Target, an NYN domain-containing protein from unclassified Theionarchaea: MIQIYRWQRVGIFVDTQNLYYSAKNLYGAKVDFRKVLEVGLNQRQLIRAIIYVIRADIPEEESFFEALRNIGYEVKIKELRTYYDGTKRGDWDMGIAIDTIKLAEKLDTVILVSGDGDFVALVEHLKARGTRVEVMAFGKSTSSDLRRVANAFVDMDLNYENYLIR

Starting minibinder, 71 residues: MEDEYQEILNDLEVIREIKERRKRKGRPLTDDEREEIEDLLDDIEDKFSVIGDREERKRLMFMLLDILLDV

This is the structural model for those sequences.
Amino acid sequence: MIQIYRWQRVGIFVDTQNLYYSAKNLYGAKVDFRKVLEVGLNQRQLIRAIIYVIRADIPEEESFFEALRNIGYEVKIKELRTYYDGTKRGDWDMGIAIDTIKLAEKLDTVILVSGDGDFVALVEHLKARGTRVEVMAFGKSTSSDLRRVANAFVDMDLNYENYLIR
Amino acid sequence: MEDEYQEILNDLEVIREIKERRKRKGRPLTDDEREEIEDLLDDIEDKFSVIGDREERKRLMFMLLDILLDV
């Protein structure tokens, strides 16, 4: 087991869409992003906490973004894009990868808050450059490959009620 | 769909060329070069959002990671 030291410089990068759908599908509930930040940080030195959201132009969305800022997150917002077939999609996978690579040399630990297997290559590349990578997500909806390549996995299914808004 | 994939490949190639050029000259990136790379990364990120094919997404991610981690 790799020790956690309070002096570790930590960057936390939250894939909101992944967590939102995981919590909705598994528990029919919304995620408590304050608890995510608290547990992920684990009393270390917070350098950056960035949460990546997709704007859907729904009621109370701006209040939600402001609440995230009040918790201490930098909120990055992306608009939905219309595809050639008329569907609307948005994702932050590439943006998260770019941010983590740019910031990694200033960090002792990257905490990737997502279960998405598309991040396996990112985790492998960060580790190859000497960065410790922790993955935090609901284990039941997390890619097995992602869990395997992470230096540590924080399973939000354990005591899942603590991560949900009642 | 395939047009965005090719556009991302073109952007990645431009970034690669900028980094190779400064290596051949043995100097750090200029301010203009850094700005150009940032603009290209923004463009790549935006276009990546519409790539739906899983294999294409994996390939583009690997290419990006290789280019960005190359000193």

The site comprised a helical surface of the target, including M94, I98, I101, A121, L122 and H125, bordered by acidic D91, D93 and D118 and basic K78, R81, K102 and R129. The binder met it with helices 2 and 3. All structures and effects described here were computed, and none was confirmed by experiment. Each step was compared with the template, the best design up to that point.

Step 1 combined E45D and R57E, and the prediction was, in a word, worse. In helix 2, binder E45 had packed against target K78, W92 and G95 and formed a salt bridge with K78. The shorter aspartate kept the bridge but exchanged the packing for hydrogen bonds involving backbone atoms. In helix 3, binder R57 had paired with target D91, D93 and D118, whereas glutamate placed a like charge near D91. Repulsion was a plausible cause, although the two substitutions were not separated here. Neither was kept.

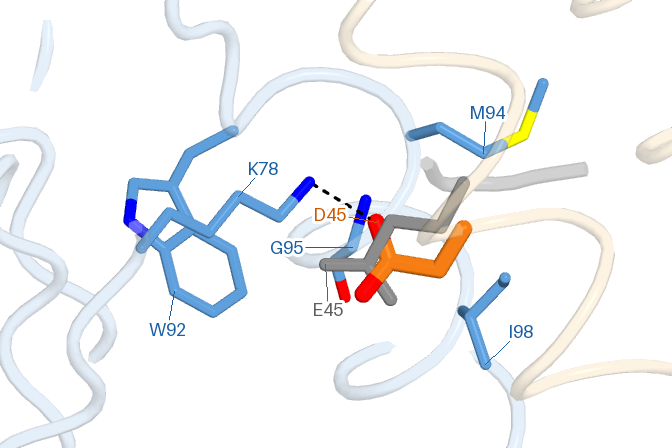
E45D beside target K78, W92, M94, G95 and I98, with the old side chain in gray, the new one in orange and target residues in blue. Only one of the repeated predictions is pictured each time, with dashes for its possible hydrogen bonds; the description keeps to bonds found in a majority of the models.

In step 2, the I44A mutant was expected to bind more avidly than the template. Isoleucine in helix 2 had rested on target M94, which alanine only grazed. Neighbouring binder E45 gained packing against target M94 and I98 while losing it against K78, suggesting that the smaller residue let the helix settle differently. I44A entered the template.

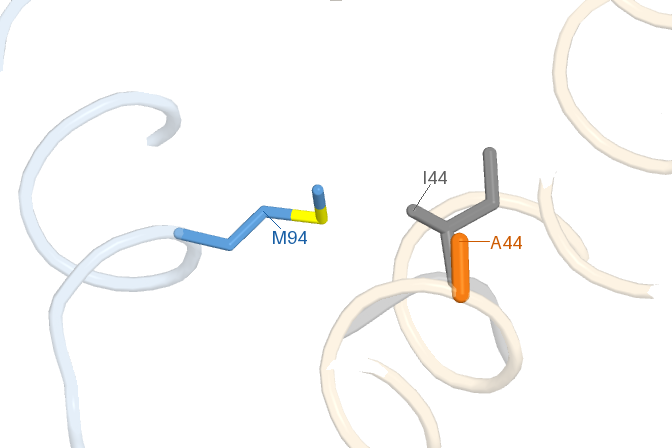
I44A beside target M94.

Bearing the D70E substitution in step 3, the binder was predicted to bind with about the same strength. Neither acid made a lasting target contact from this position near the end of helix 3, and the template was retained.

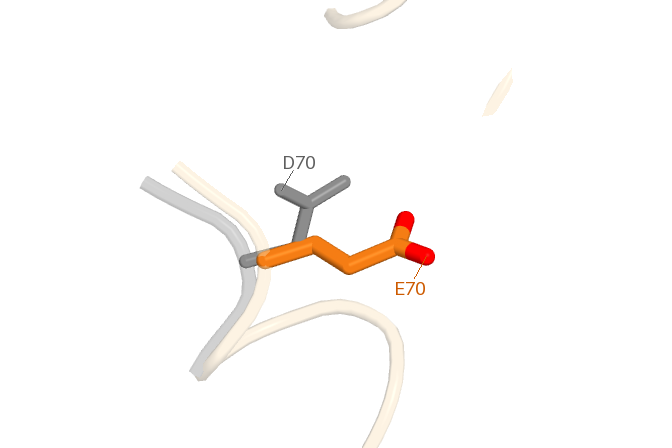
D70E, with no target residue near enough to be drawn.

Step 4 examined R57E alone, and this variant was modelled to bind far worse. The arginine's salt bridges to target D91, D93 and D118 gave way to a complex that could not be placed with confidence, consistent with an acid being repelled by an acidic cluster. The contacts did not explain why the penalty exceeded that of step 1, which used a different template. R57 was retained.

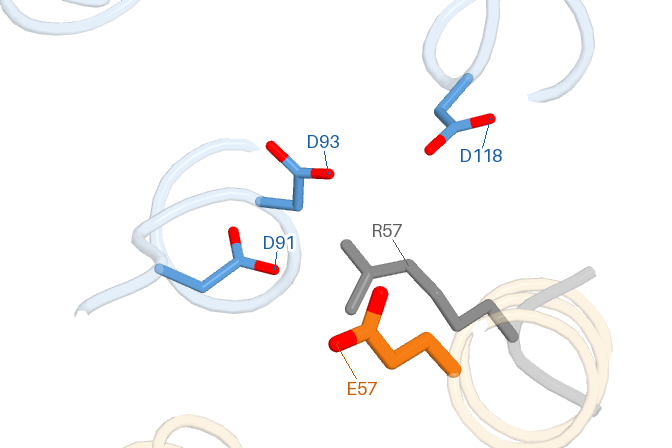
R57E beside target D91, D93 and D118.

For A44T with R57V in step 5, the predicted outcome was far worse, with no reliable binding arrangement. Threonine added a branched side chain beside target M94, and valine removed the charge facing target D91, D93 and D118. Losing those salt bridges may have sufficed even without repulsion, but the threonine could also have contributed. Both were discarded.

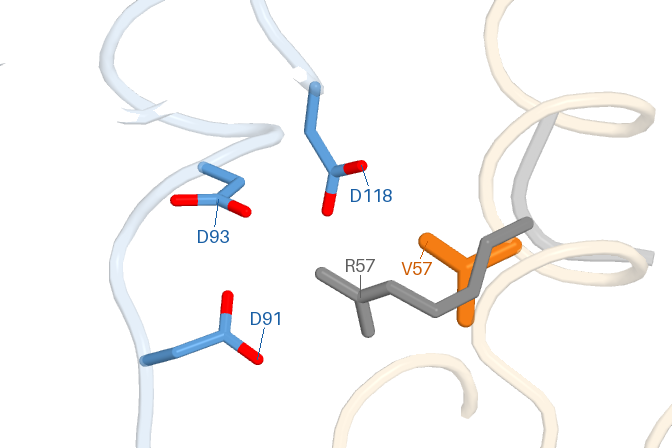
R57V beside target D91, D93 and D118.

In step 6, the L64Q mutant was expected to bind far less avidly than the template. Leucine in helix 3 had lain against target M94 and I98, and with glutamine the binder's position became uncertain. A polar amide was probably ill suited to burial against these nonpolar side chains. L64 stayed.

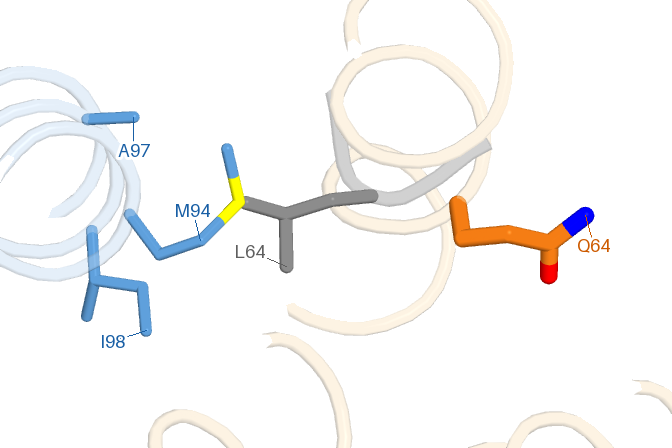
L64Q beside target M94, A97 and I98.

With D46E in step 7, the binder's computed strength was essentially unchanged. Aspartate in helix 2 had formed a salt bridge with target R81, whereas the longer glutamate only brushed that residue. The bridge therefore appeared to contribute little, and the substitution was not adopted.

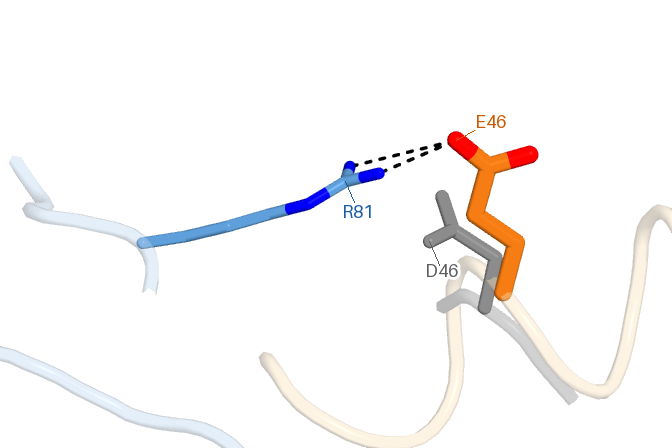
D46E beside target R81.

The D46T variant of step 8 was predicted to bind about as well as the template. Threonine removed the charge, and a hydrogen bond from the binder backbone to target R81 took the place of the salt bridge. This again suggested that an acid was dispensable here. D46 remained.

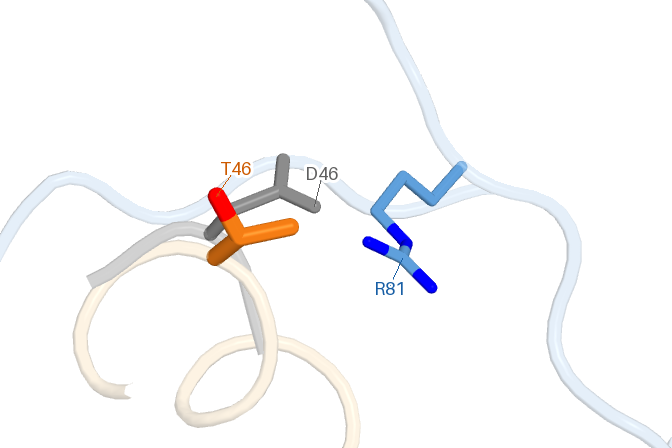
D46T beside target R81.

Step 9 introduced E45A, for which the prediction was better. Glutamate had paired with target K78 and packed against M94, G95 and I98. Alanine kept the M94 contact and engaged K78 through a backbone hydrogen bond, while binder F48 gained packing on target D93. A small, helix-favouring residue in place of a charged one near nonpolar surface may have been worth more than the salt bridge. E45A was carried forward.

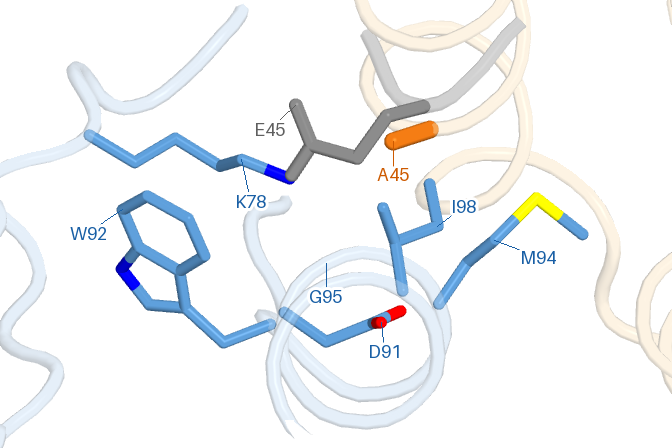
E45A beside target K78, D91, W92, M94, G95 and I98.

In step 10, the mutant carrying A44P and S49T was expected to bind far less avidly, and no dependable model of the complex emerged. Binder A44 had lightly touched target M94, while binder S49 had packed on target G90 and hydrogen-bonded to the backbone of D91. Proline could have distorted helix 2, and threonine could have crowded the target loop, but their effects were not separable. Neither was kept.

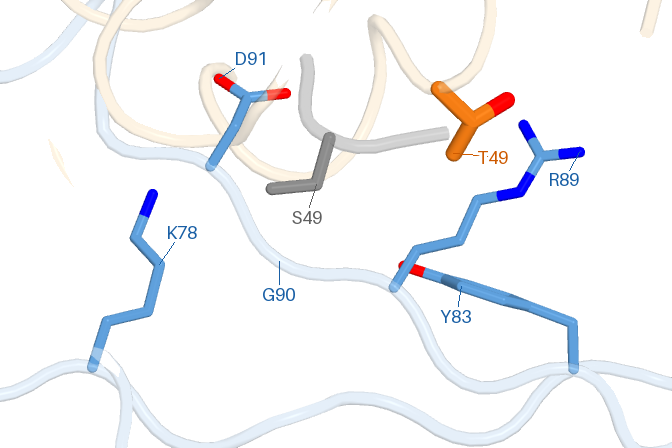
S49T, with the variant superimposed on the earlier design's pose, beside target K78, Y83, R89, G90 and D91.

Bearing Q6E in step 11, the binder was modelled to bind with much the same strength. This helix 1 position had no persistent contact with the target before or after gaining a charge, and the template stood.

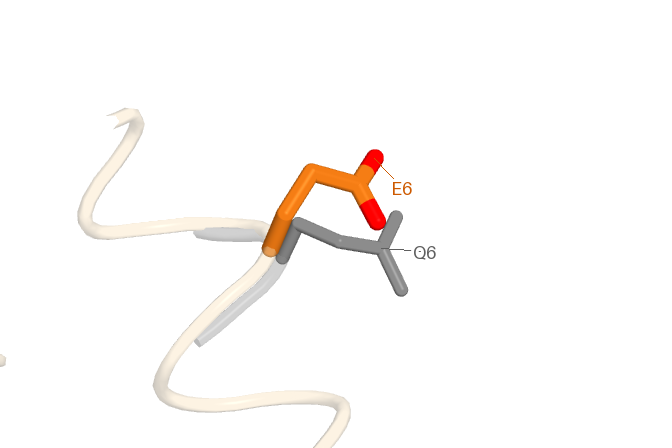
Q6E, with no target residue close enough to be shown.

As for L41R in step 12, the variant was predicted to bind worse. Arginine in helix 2 still packed against target I98, as leucine had. However, the salt bridge from binder E38 to target K102 was lost, as were the hydrogen bonds from binder S49 to target D91 and from the backbone of binder L69 to target R129. A long cation near K102 may have shifted the binder as a whole. L41 was retained.

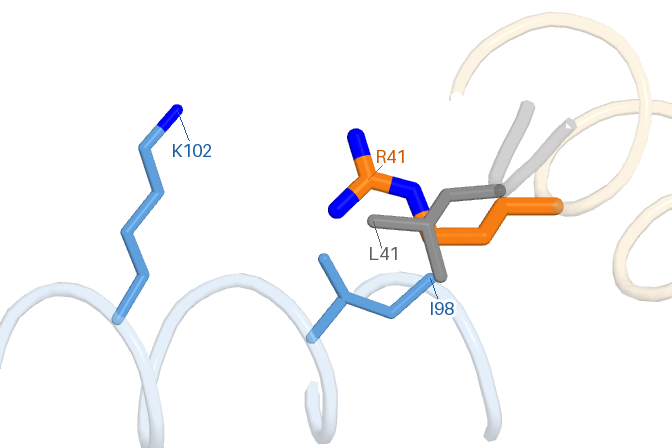
L41R beside target I98 and K102.

Step 13 introduced L65A, and the predicted outcome was far better. Leucine in helix 3 had contacted target I101, A121, L122 and H125, while alanine touched only H125. Around it, binder M61, F62 and L69 gained packing on target F119, A121 and L126, respectively, whereas binder M61, L64 and L68 lost it on target A97, M94 and I98. The rearrangement suggested that leucine, for all its contacts, had been too bulky for the helix to seat well. L65A joined the template.

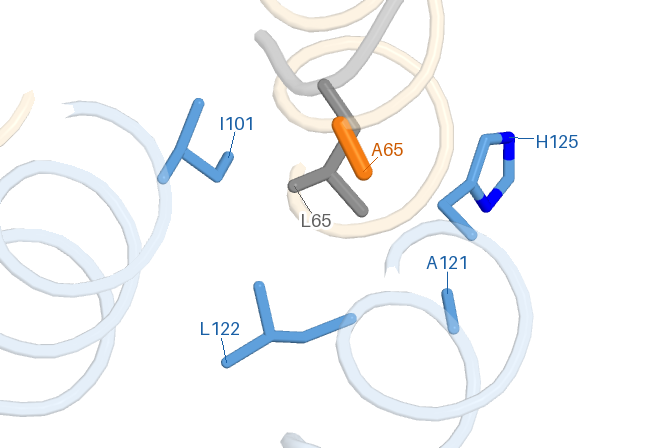
L65A beside target I101, A121, L122 and H125.

In step 14, the mutant with F62Q and D66Q was expected to bind about as avidly as the template. In helix 3, glutamine at 62 kept the phenylalanine's contact with target A121 but lost H125, while glutamine at 66 packed on H125, which aspartate had scarcely reached. One change may have offset the other, or both may have mattered little. Neither was adopted.

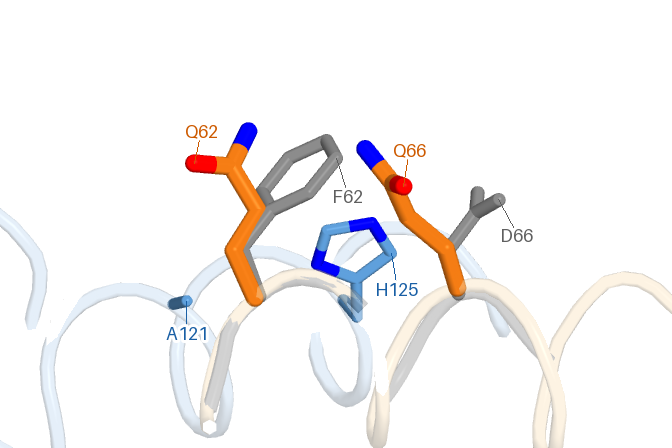
F62Q and D66Q beside target A121 and H125.

With V50L in step 15, the binder's predicted strength was about the same. Leucine in helix 2 packed against target Y83, as valine had, and a hydrogen bond formed from the binder backbone to that tyrosine. Either aliphatic side chain seemed adequate against the ring, and the template was unchanged.

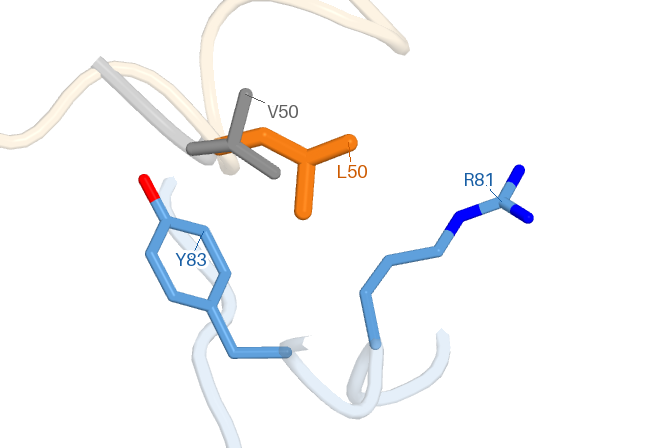
V50L beside target R81 and Y83.

Step 16 paired V50L with D70N, and this variant was computed to bind better. Leucine now reached target R89 as well as Y83. Binder D70 had by this stage lightly touched target R129, and asparagine grazed both R129 and H125. Because V50L alone had been neutral, the gain seemed to require D70N, either by itself or in combination, although such faint contacts did not explain it. Both substitutions were kept.

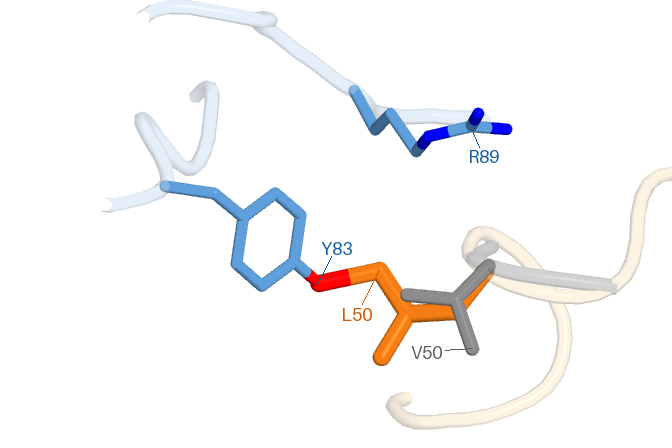
V50L beside target Y83 and R89.

The best design carried I44A, E45A, V50L, L65A and D70N. It had a confidently modelled interface and was predicted to bind far better than the starting minibinder.

Its sequence was: MEDEYQEILNDLEVIREIKERRKRKGRPLTDDEREEIEDLLDDAADKFSLIGDREERKRLMFMLADILLNV

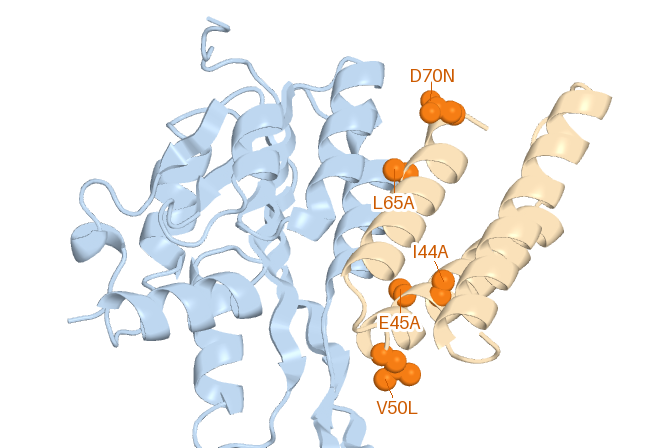
The whole final complex, with the target in pale blue, the binder in pale orange and side chains that differ from the start as orange spheres.

The predictions favoured a binder with arginine at 57, facing target D91, D93 and D118, and leucines at 41 and 64 against the nonpolar patch of target M94 and I98. Binder F48, M61, L68 and L69 extended that packing, although their importance was not tested. Alanine was preferred to the larger original residues at binder positions 44 and 45, beside target M94, and especially at 65, beside target H125. Leucine at 50 with asparagine at 70 helped as a pair, while the salt bridges to target K78 and R81 appeared dispensable. The predictions argued against an acid at 57, a polar amide at 64, arginine at 41 and a return to leucine at 65. Valine at 57, threonine or proline at 44 and threonine at 49 also warranted caution, though each was seen only alongside another substitution.